The binder, a nanobody, covers a surface of the toxin HicA from Acidobacteriota where helix, strand and loop residues meet, mixing positively charged side chains with hydrophobic ones.

Target sequence: MVPARELIRFLLRHGYRKVRQAGSHLILEHPTRKPLVIPVHAGDLPKGLFLKILKDADFTLEDFRRD

Starting nanobody: QVQLQESGGGLVQAGGSLTLSCAVSGLVSSVKVNGWFRQAPGKEREFVAAISVGSGSTYYTDSVKGRFTISRDNAKNTVFLQMNSLKPEDTAVYYCAALKEDFEDAYDLAILYDYWGQGTQVTVSS

A model of the two together, with the target as the first chain:
Amino acid sequence: MVPARELIRFLLRHGYRKVRQAGSHLILEHPTRKPLVIPVHAGDLPKGLFLKILKDADFTLEDFRRD
Amino acid sequence: QVQLQESGGGLVQAGGSLTLSCAVSGLVSSVKVNGWFRQAPGKEREFVAAISVGSGSTYYTDSVKGRFTISRDNAKNTVFLQMNSLKPEDTAVYYCAALKEDFEDAYDLAILYDYWGQGTQVTVSS
Repeated sequence: MVPARELIRFLLRHGYRKVRQAGSHLILEHPTRKPLVIPVHAGDLPKGLFLKILKDADFTLEDFRRD
Repeated sequence: QVQLQESGGGLVQAGGSLTLSCAVSGLVSSVKVNGWFRQAPGKEREFVAAISVGSGSTYYTDSVKGRFTISRDNAKNTVFLQMNSLKPEDTAVYYCAALKEDFEDAYDLAILYDYWGQGTQVTVSS
């Protein structure tokens, strides 16, 4: 499990911006990367979903750990 | 560590005014944004207002714009919420919160806030 908060902070630090929150989903956009939808209702993310979101954003796990 | 202590809650008639205070102590230099959130019975905690410590920029949820004013006294490390033209729907526990990073346009995301006060009750009677 990975805190959704830490993933969101990482994405905001790396050029993502909040578009809106639609219920339990946070929508982020970036000028050059794919838009993301992040479920935030549980506070934590399963590791598989965390890794999928990083991959969709074109970041590696090493990029995240370095931050 | 940062500690937050709200005060100033109470019972007020609709149309009335109330000022909430939040004393910020501990490692106060680490706080970049202060926010106010509220939670009515049976509802999720919702964003009310935020202020950037550095820039002084303020943000408000739509339902309080023009009625509520957030401010900060940097010398006293105290955050205020001036609430005017109060309505019964403003009834809630109000929470002060602190954020260690200034994420522009994300001040309304409660999940990002690092520290929270215990809350102060505001009750607006009709």

All structures and binding effects here are computed, not measured. Numbering runs sequentially along each chain rather than by an antibody scheme. Each step makes replacements in the baseline, the best design so far, and these lie in the binder's third variable loop, CDR3, unless noted.

## Step 1: Glu101

Problem: The binder's Glu101 forms a salt bridge with target Arg13. Does the Glu101 to Val variant lose or gain predicted affinity relative to the baseline?

Solution: It loses a great deal, and the baseline stays. The variant cannot be placed reliably on the target, probably because valine offers no charge to pair with the arginine.

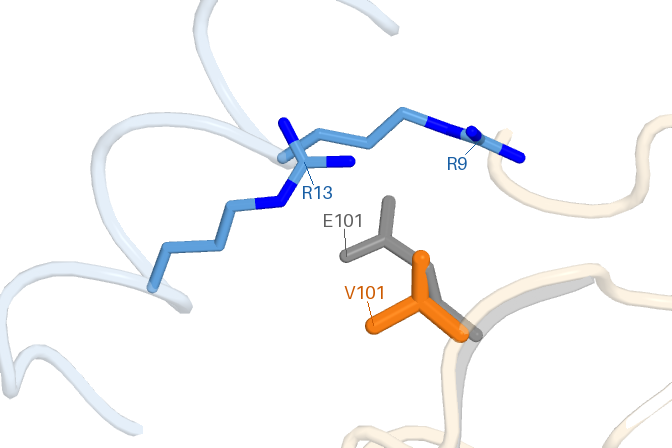
Glu101 to Val beside target Arg9 and Arg13, with the old side chain gray, the new one orange and target residues blue. Throughout, dashed lines are the polar contacts of just the one model drawn; the discussion ignores those that don't recur across predictions.

## Step 2: Phe103

Problem: Phe103 rests against target Arg9 and Leu12. Does Phe103 to Tyr improve or worsen modelled binding?

Solution: It worsens it. Tyrosine keeps these contacts and adds a hydrogen bond to Arg9, which may not repay the cost of removing water from its hydroxyl.

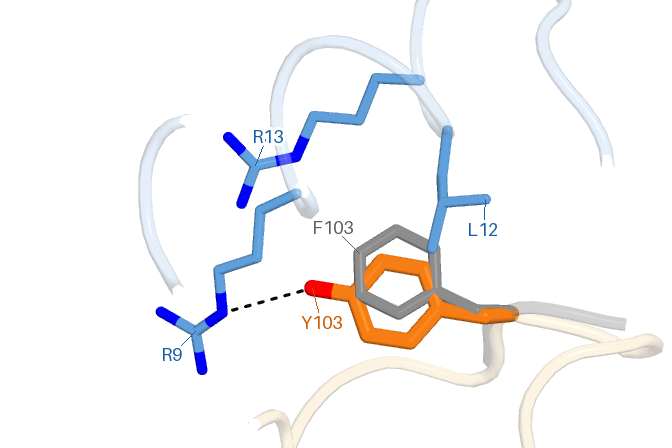
Phe103 to Tyr, with target Arg9, Leu12 and Arg13.

## Step 3: Glu101 and Glu104

Problem: Glu101 pairs with target Arg13, while Glu104 grazes target Arg17. Do Glu101 to Tyr and Glu104 to Tyr together bring stronger predicted binding?

Solution: No, it weakens sharply, and no dependable binding arrangement emerges. Removing negative charge beside arginines is a plausible cause, consistent with step 1, though the replacements are not tested separately.

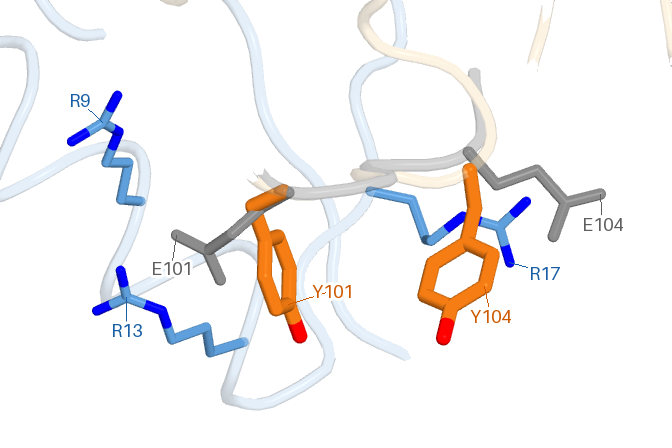
Glu101 to Tyr and Glu104 to Tyr, overlaid on the earlier pose, with target Arg9, Arg13 and Arg17.

## Step 4: Asp108 and Leu112

Problem: Asp108 forms a salt bridge with target Lys18. Leu112 contacts target Ile8 and has a backbone hydrogen bond to target Arg9. Identify the impact of Asp108 to Phe plus Leu112 to Phe on computed binding strength.

Solution: It decreases greatly, leaving the binder's position uncertain. The lost charge pair, crowding by the rings, or both could be responsible.

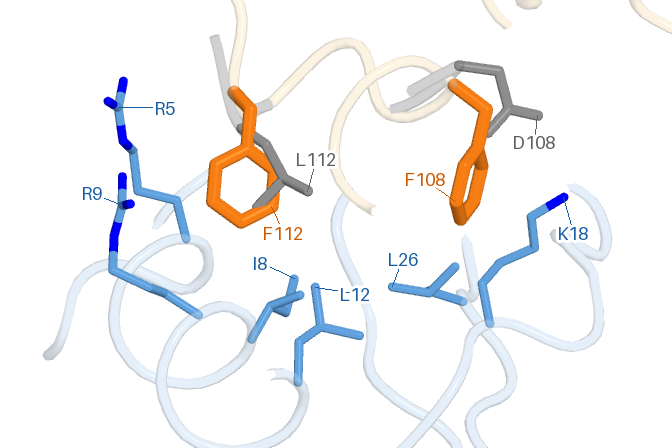
Asp108 to Phe and Leu112 to Phe, with target Ile8, Arg9, Lys18 and Leu26.

## Step 5: Leu109 and Ile111

Problem: Leu109 lies against target Lys18 and Leu26, and Ile111 against target Arg5, Ile8 and Val40. With Leu109 to Thr and Ile111 to Tyr, is affinity expected to rise or fall?

Solution: Predicted affinity falls steeply, and the new contacts cannot be assigned. A smaller polar residue and a bulky aromatic one may both fit poorly on this largely hydrophobic patch.

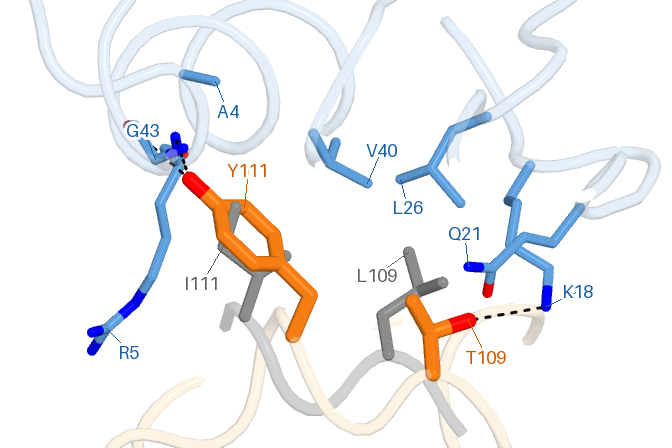
Leu109 to Thr and Ile111 to Tyr, with target Arg5, Lys18, Leu26 and Val40.

## Step 6: Phe103

Problem: The ring of Phe103 meets Arg9 and Leu12 on the target's helix. Can you tell whether Phe103 to Leu improves or worsens predicted binding?

Solution: It worsens it severely, with no convincing complex. Since tyrosine also falls short, the site seems to prefer a flat ring without a polar tip.

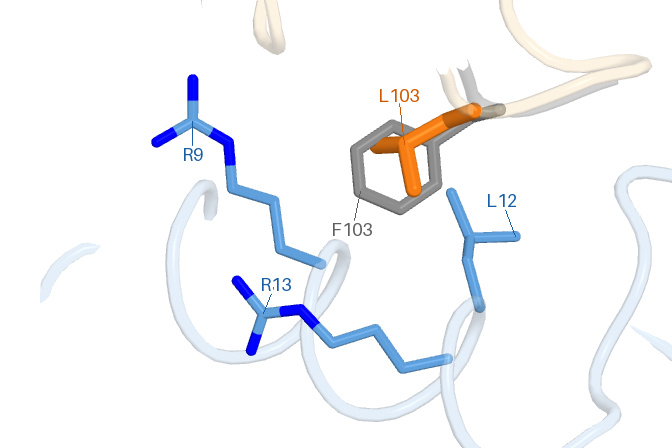
Phe103 to Leu, with target Arg9, Leu12 and Arg13.

## Step 7: Leu112

Problem: Leu112 touches target Ile8 and makes a backbone hydrogen bond to target Arg9. Does Leu112 to Thr strengthen modelled binding?

Solution: No, it weakens. The hydrogen bond survives, but the Ile8 contact disappears, probably because threonine is too short. New contacts from binder Glu101, Ala106 and Ile111 to target Arg13, Leu12 and Arg5, respectively, do not compensate.

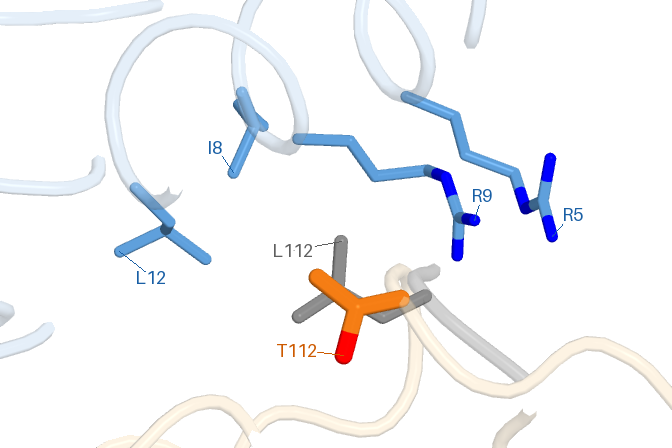
Leu112 to Thr, with target Arg5, Ile8, Arg9 and Leu12.

## Step 8: Leu112

Problem: The baseline still has Leu112 beside target Ile8 and Arg9. Identify the effect of Leu112 to Arg on predicted binding strength.

Solution: It decreases greatly, and the binder finds no trustworthy placement. Arginine likely puts charge against hydrophobic Ile8 while repelling the target's nearby arginines.

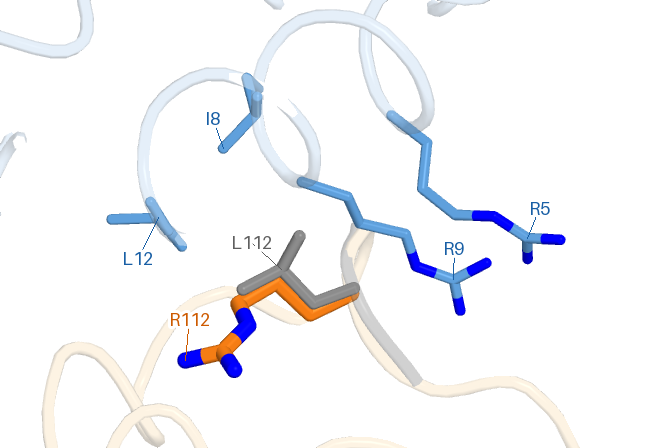
Leu112 to Arg, overlaid on the earlier pose, with target Arg5, Ile8, Arg9 and Leu12.

## Step 9: Leu99 and Ala110

Problem: Neither Leu99 nor Ala110 touches the target consistently. Does a variant with Leu99 to Met and Ala110 to Gln lose or gain computed affinity?

Solution: It gains, and both replacements enter the baseline. Neither new residue makes a lasting target contact, so the gain is unexplained and cannot be credited to either alone.

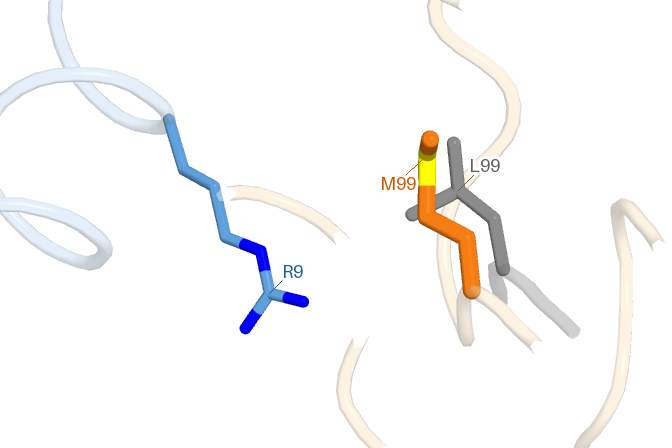
Leu99 to Met, with target Arg9.

## Step 10: Gly54

Problem: Gly54, in CDR2, has no regular contact with the target. Does Gly54 to Arg improve or worsen predicted binding?

Solution: Neither; it looks neutral, and glycine stays. The arginine also fails to engage the target, which probably explains why its charge is tolerated.

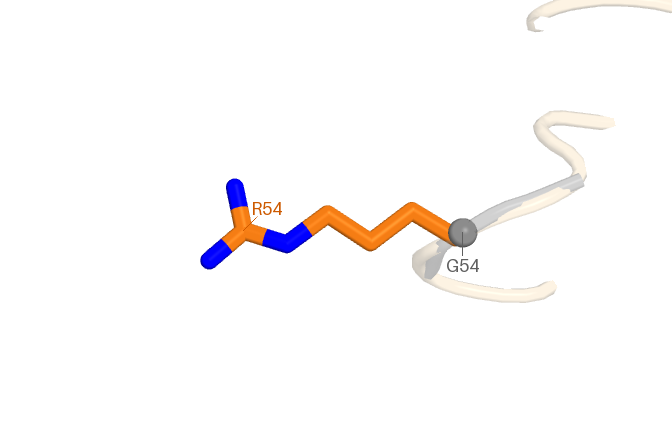
Gly54 to Arg, with no target residue near enough to draw.

## Step 11: Val31 and Asp105

Problem: Val31, in CDR1, lacks a stable target contact. Asp105, initially paired with target Arg17, only brushes Arg17 and Lys18 in the current baseline. Do Val31 to Ile and Asp105 to Thr bring stronger modelled binding?

Solution: No; it roughly matches the baseline, and neither is kept. Ile31 stays off the interface. Thr105 lies against target Arg17 and Lys18 and hydrogen-bonds to the Lys18 backbone, while binder Ala106 also reaches Lys18. Losses may offset this: binder Ile111 leaves target Ile8 and Val40, and binder Leu112 loses its hydrogen bond to target Arg9.

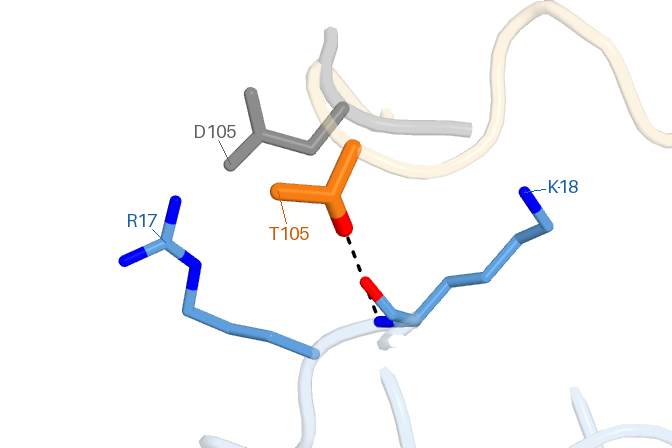
Asp105 to Thr, with target Arg17 and Lys18.

## Step 12: Asp105 and Leu112

Problem: Asp105 skims target Arg17 and Lys18, and Leu112 contacts target Ile8 and Arg9. Identify the impact of Asp105 to Glu plus Leu112 to Glu on computed binding strength.

Solution: It drops sharply, and the complex becomes ill-defined. Steps 7 and 8 suggest that losing hydrophobic Leu112 is the cause, though Glu105 may contribute.

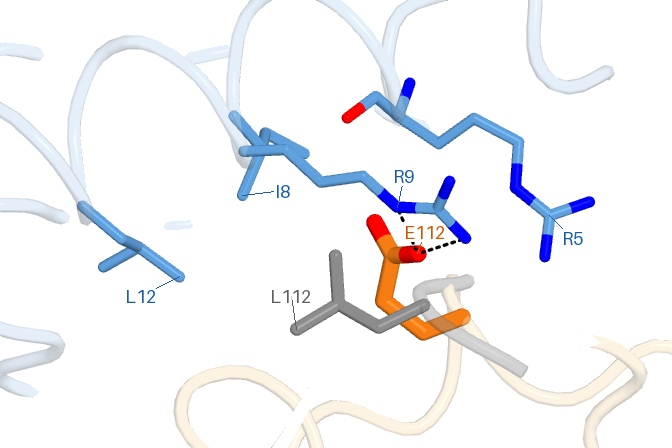
Leu112 to Glu, with target Arg5, Ile8, Arg9 and Leu12.

## Step 13: Ala106

Problem: Ala106 just reaches target Leu12. Does the Ala106 to Ile variant lose or gain predicted affinity?

Solution: It loses affinity in the prediction, although isoleucine sits against target Leu12 and Lys18. The contacts do not explain this; perhaps the branched side chain strains the loop.

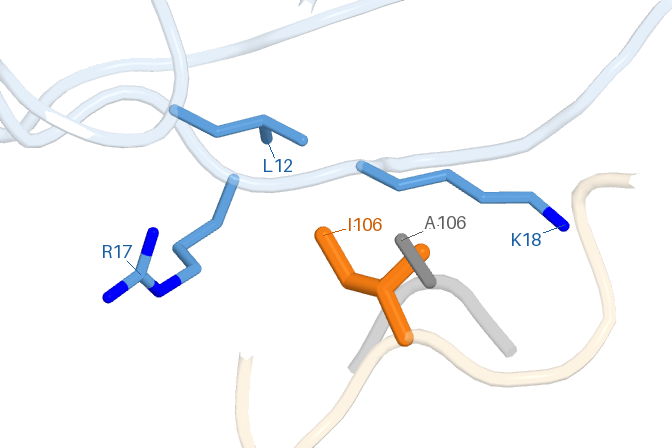
Ala106 to Ile, with target Leu12, Arg17 and Lys18.

## Step 14: Lys100

Problem: Lys100 has no persistent partner on the target. Can you tell whether Lys100 to Ser improves or worsens modelled binding?

Solution: Neither; it is about the same, so lysine stays. Serine grazes target Arg9, apparently too lightly to matter.

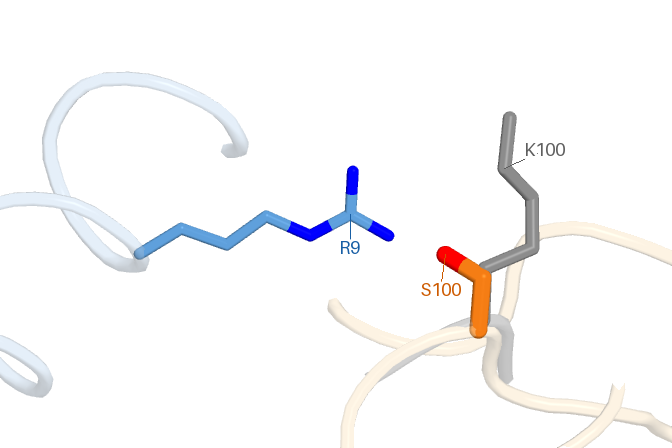
Lys100 to Ser, with target Arg9.

## Step 15: Leu109

Problem: Leu109 now nestles against Lys18, Gln21 and Leu26 on the target's strands. Does Leu109 to Tyr bring stronger predicted binding?

Solution: No, it weakens greatly, with no reliable fit to inspect. Alongside step 5, this suggests a site suited to a medium-sized aliphatic side chain.

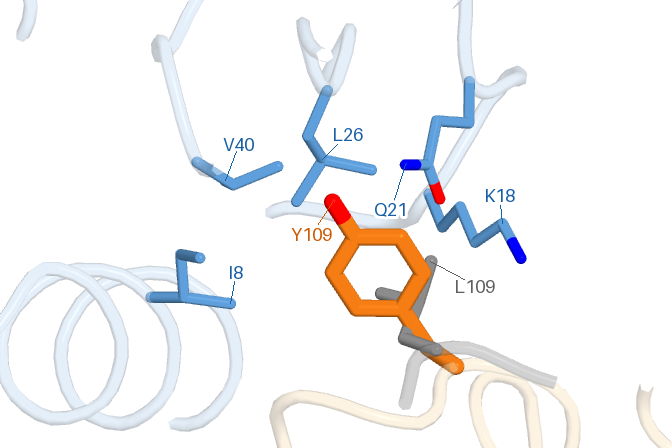
Leu109 to Tyr, with target Ile8, Lys18, Gln21, Leu26 and Val40.

## Step 16: Asp105

Problem: Asp105 makes only glancing contact with target Arg17 and Lys18. Identify the effect of Asp105 to Ser on computed binding strength.

Solution: It increases, and Ser105 joins the baseline. Serine settles against both residues and hydrogen-bonds to the Lys18 backbone, while binder Ala106, Ile111 and Leu112 gain and lose the same contacts as in step 11. A small polar residue may approach the strand more easily. Threonine makes the same contacts in step 11 without a gain, so its extra methyl group, or the accompanying Ile31, may carry a cost.

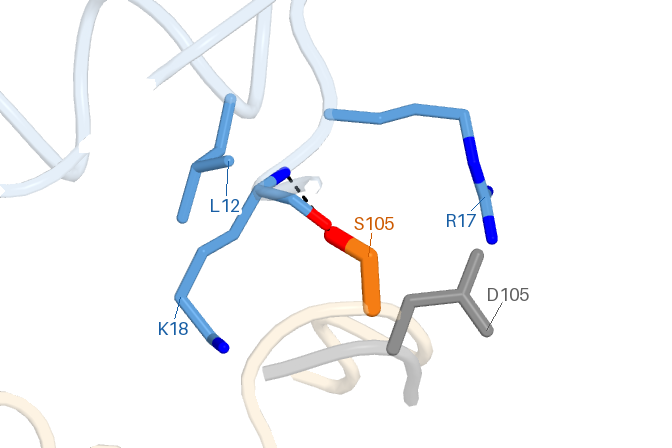
Asp105 to Ser, with target Leu12, Arg17 and Lys18.

## Step 17: Ser105 and Asp114

Problem: Ser105 lies against target Arg17 and Lys18, bonding to the latter's backbone. Asp114 forms salt bridges with target Arg5 and Arg9. Do Ser105 to Thr and Asp114 to Pro together lower or raise predicted affinity?

Solution: They lower it. Thr105 keeps the hydrogen bond but loses the packing, and Pro114 scarcely reaches Arg5, although binder Ile111 regains target Ile8. The missing salt bridges are a likely cause, but threonine may share the responsibility.

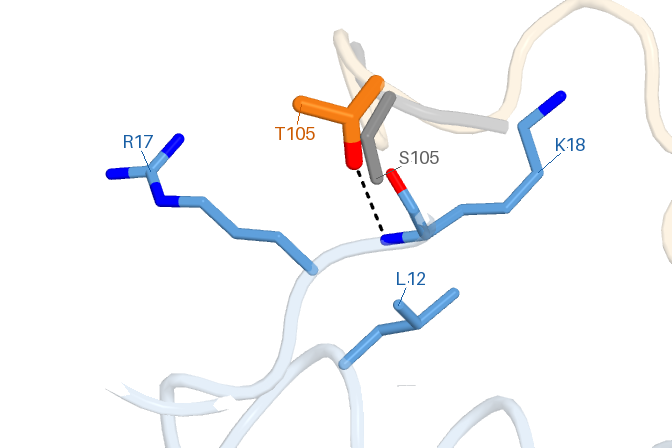
Ser105 to Thr, with target Leu12, Arg17 and Lys18.

## Step 18: Tyr107

Problem: Tyr107 makes no sustained contact with the target. Does Tyr107 to Arg improve or worsen modelled binding?

Solution: It improves it, and Arg107 is carried forward. Arginine has no consistent target partner either, so the contacts offer no explanation.

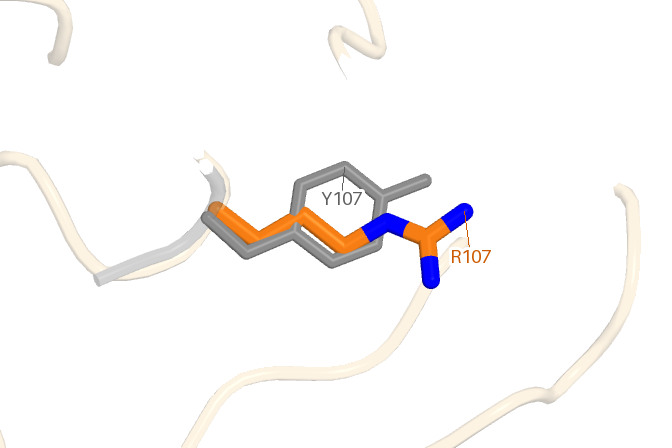
Tyr107 to Arg, with no target residue near enough to draw.

## What the target wants

The best design overall combines Leu99 to Met, Asp105 to Ser, Tyr107 to Arg and Ala110 to Gln. It is predicted to bind far better than the starting nanobody, with a confidently modelled interface.

Final nanobody: QVQLQESGGGLVQAGGSLTLSCAVSGLVSSVKVNGWFRQAPGKEREFVAAISVGSGSTYYTDSVKGRFTISRDNAKNTVFLQMNSLKPEDTAVYYCAAMKEDFESARDLQILYDYWGQGTQVTVSS

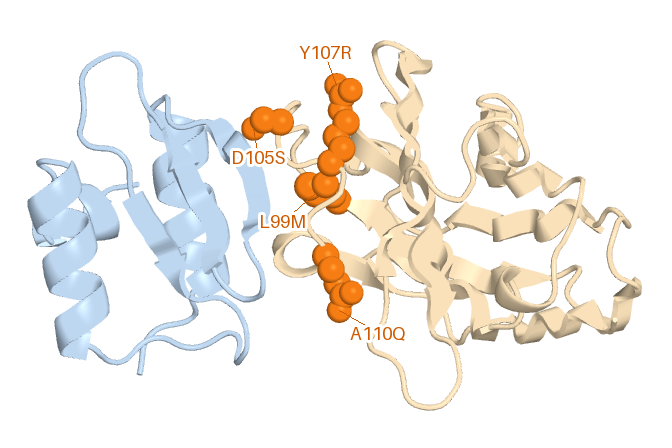
The final complex, with the target pale blue, the binder pale orange and side chains that differ from the start as orange spheres.

The predictions favor a CDR3 that meets the target's positive charges with well-placed acids: binder Glu101 with target Arg13, Asp108 with Lys18, and Asp114 with Arg5 and Arg9. They also favor hydrophobic side chains of particular shapes. Binder Phe103 lays a plain aromatic ring against target Arg9, Leu12 and Arg13. Among the binder's aliphatic residues, Leu109 meets target Lys18 and Leu26, Ile111 meets target Arg5, and Leu112 meets target Ile8. Beside the target's Arg17 and Lys18 strand, small residues fare best: serine at binder position 105 and alanine at 106.

The predictions argue against removing the acids at 101, 108 and 114, although the last two change only in combination with other replacements. They also disfavor polar or charged residues at 112, tyrosine or leucine at 103, and extra bulk at 106 or 109. Added contacts alone do not ensure a better design, and CDR3 positions that do not hold the target directly can still improve predicted binding.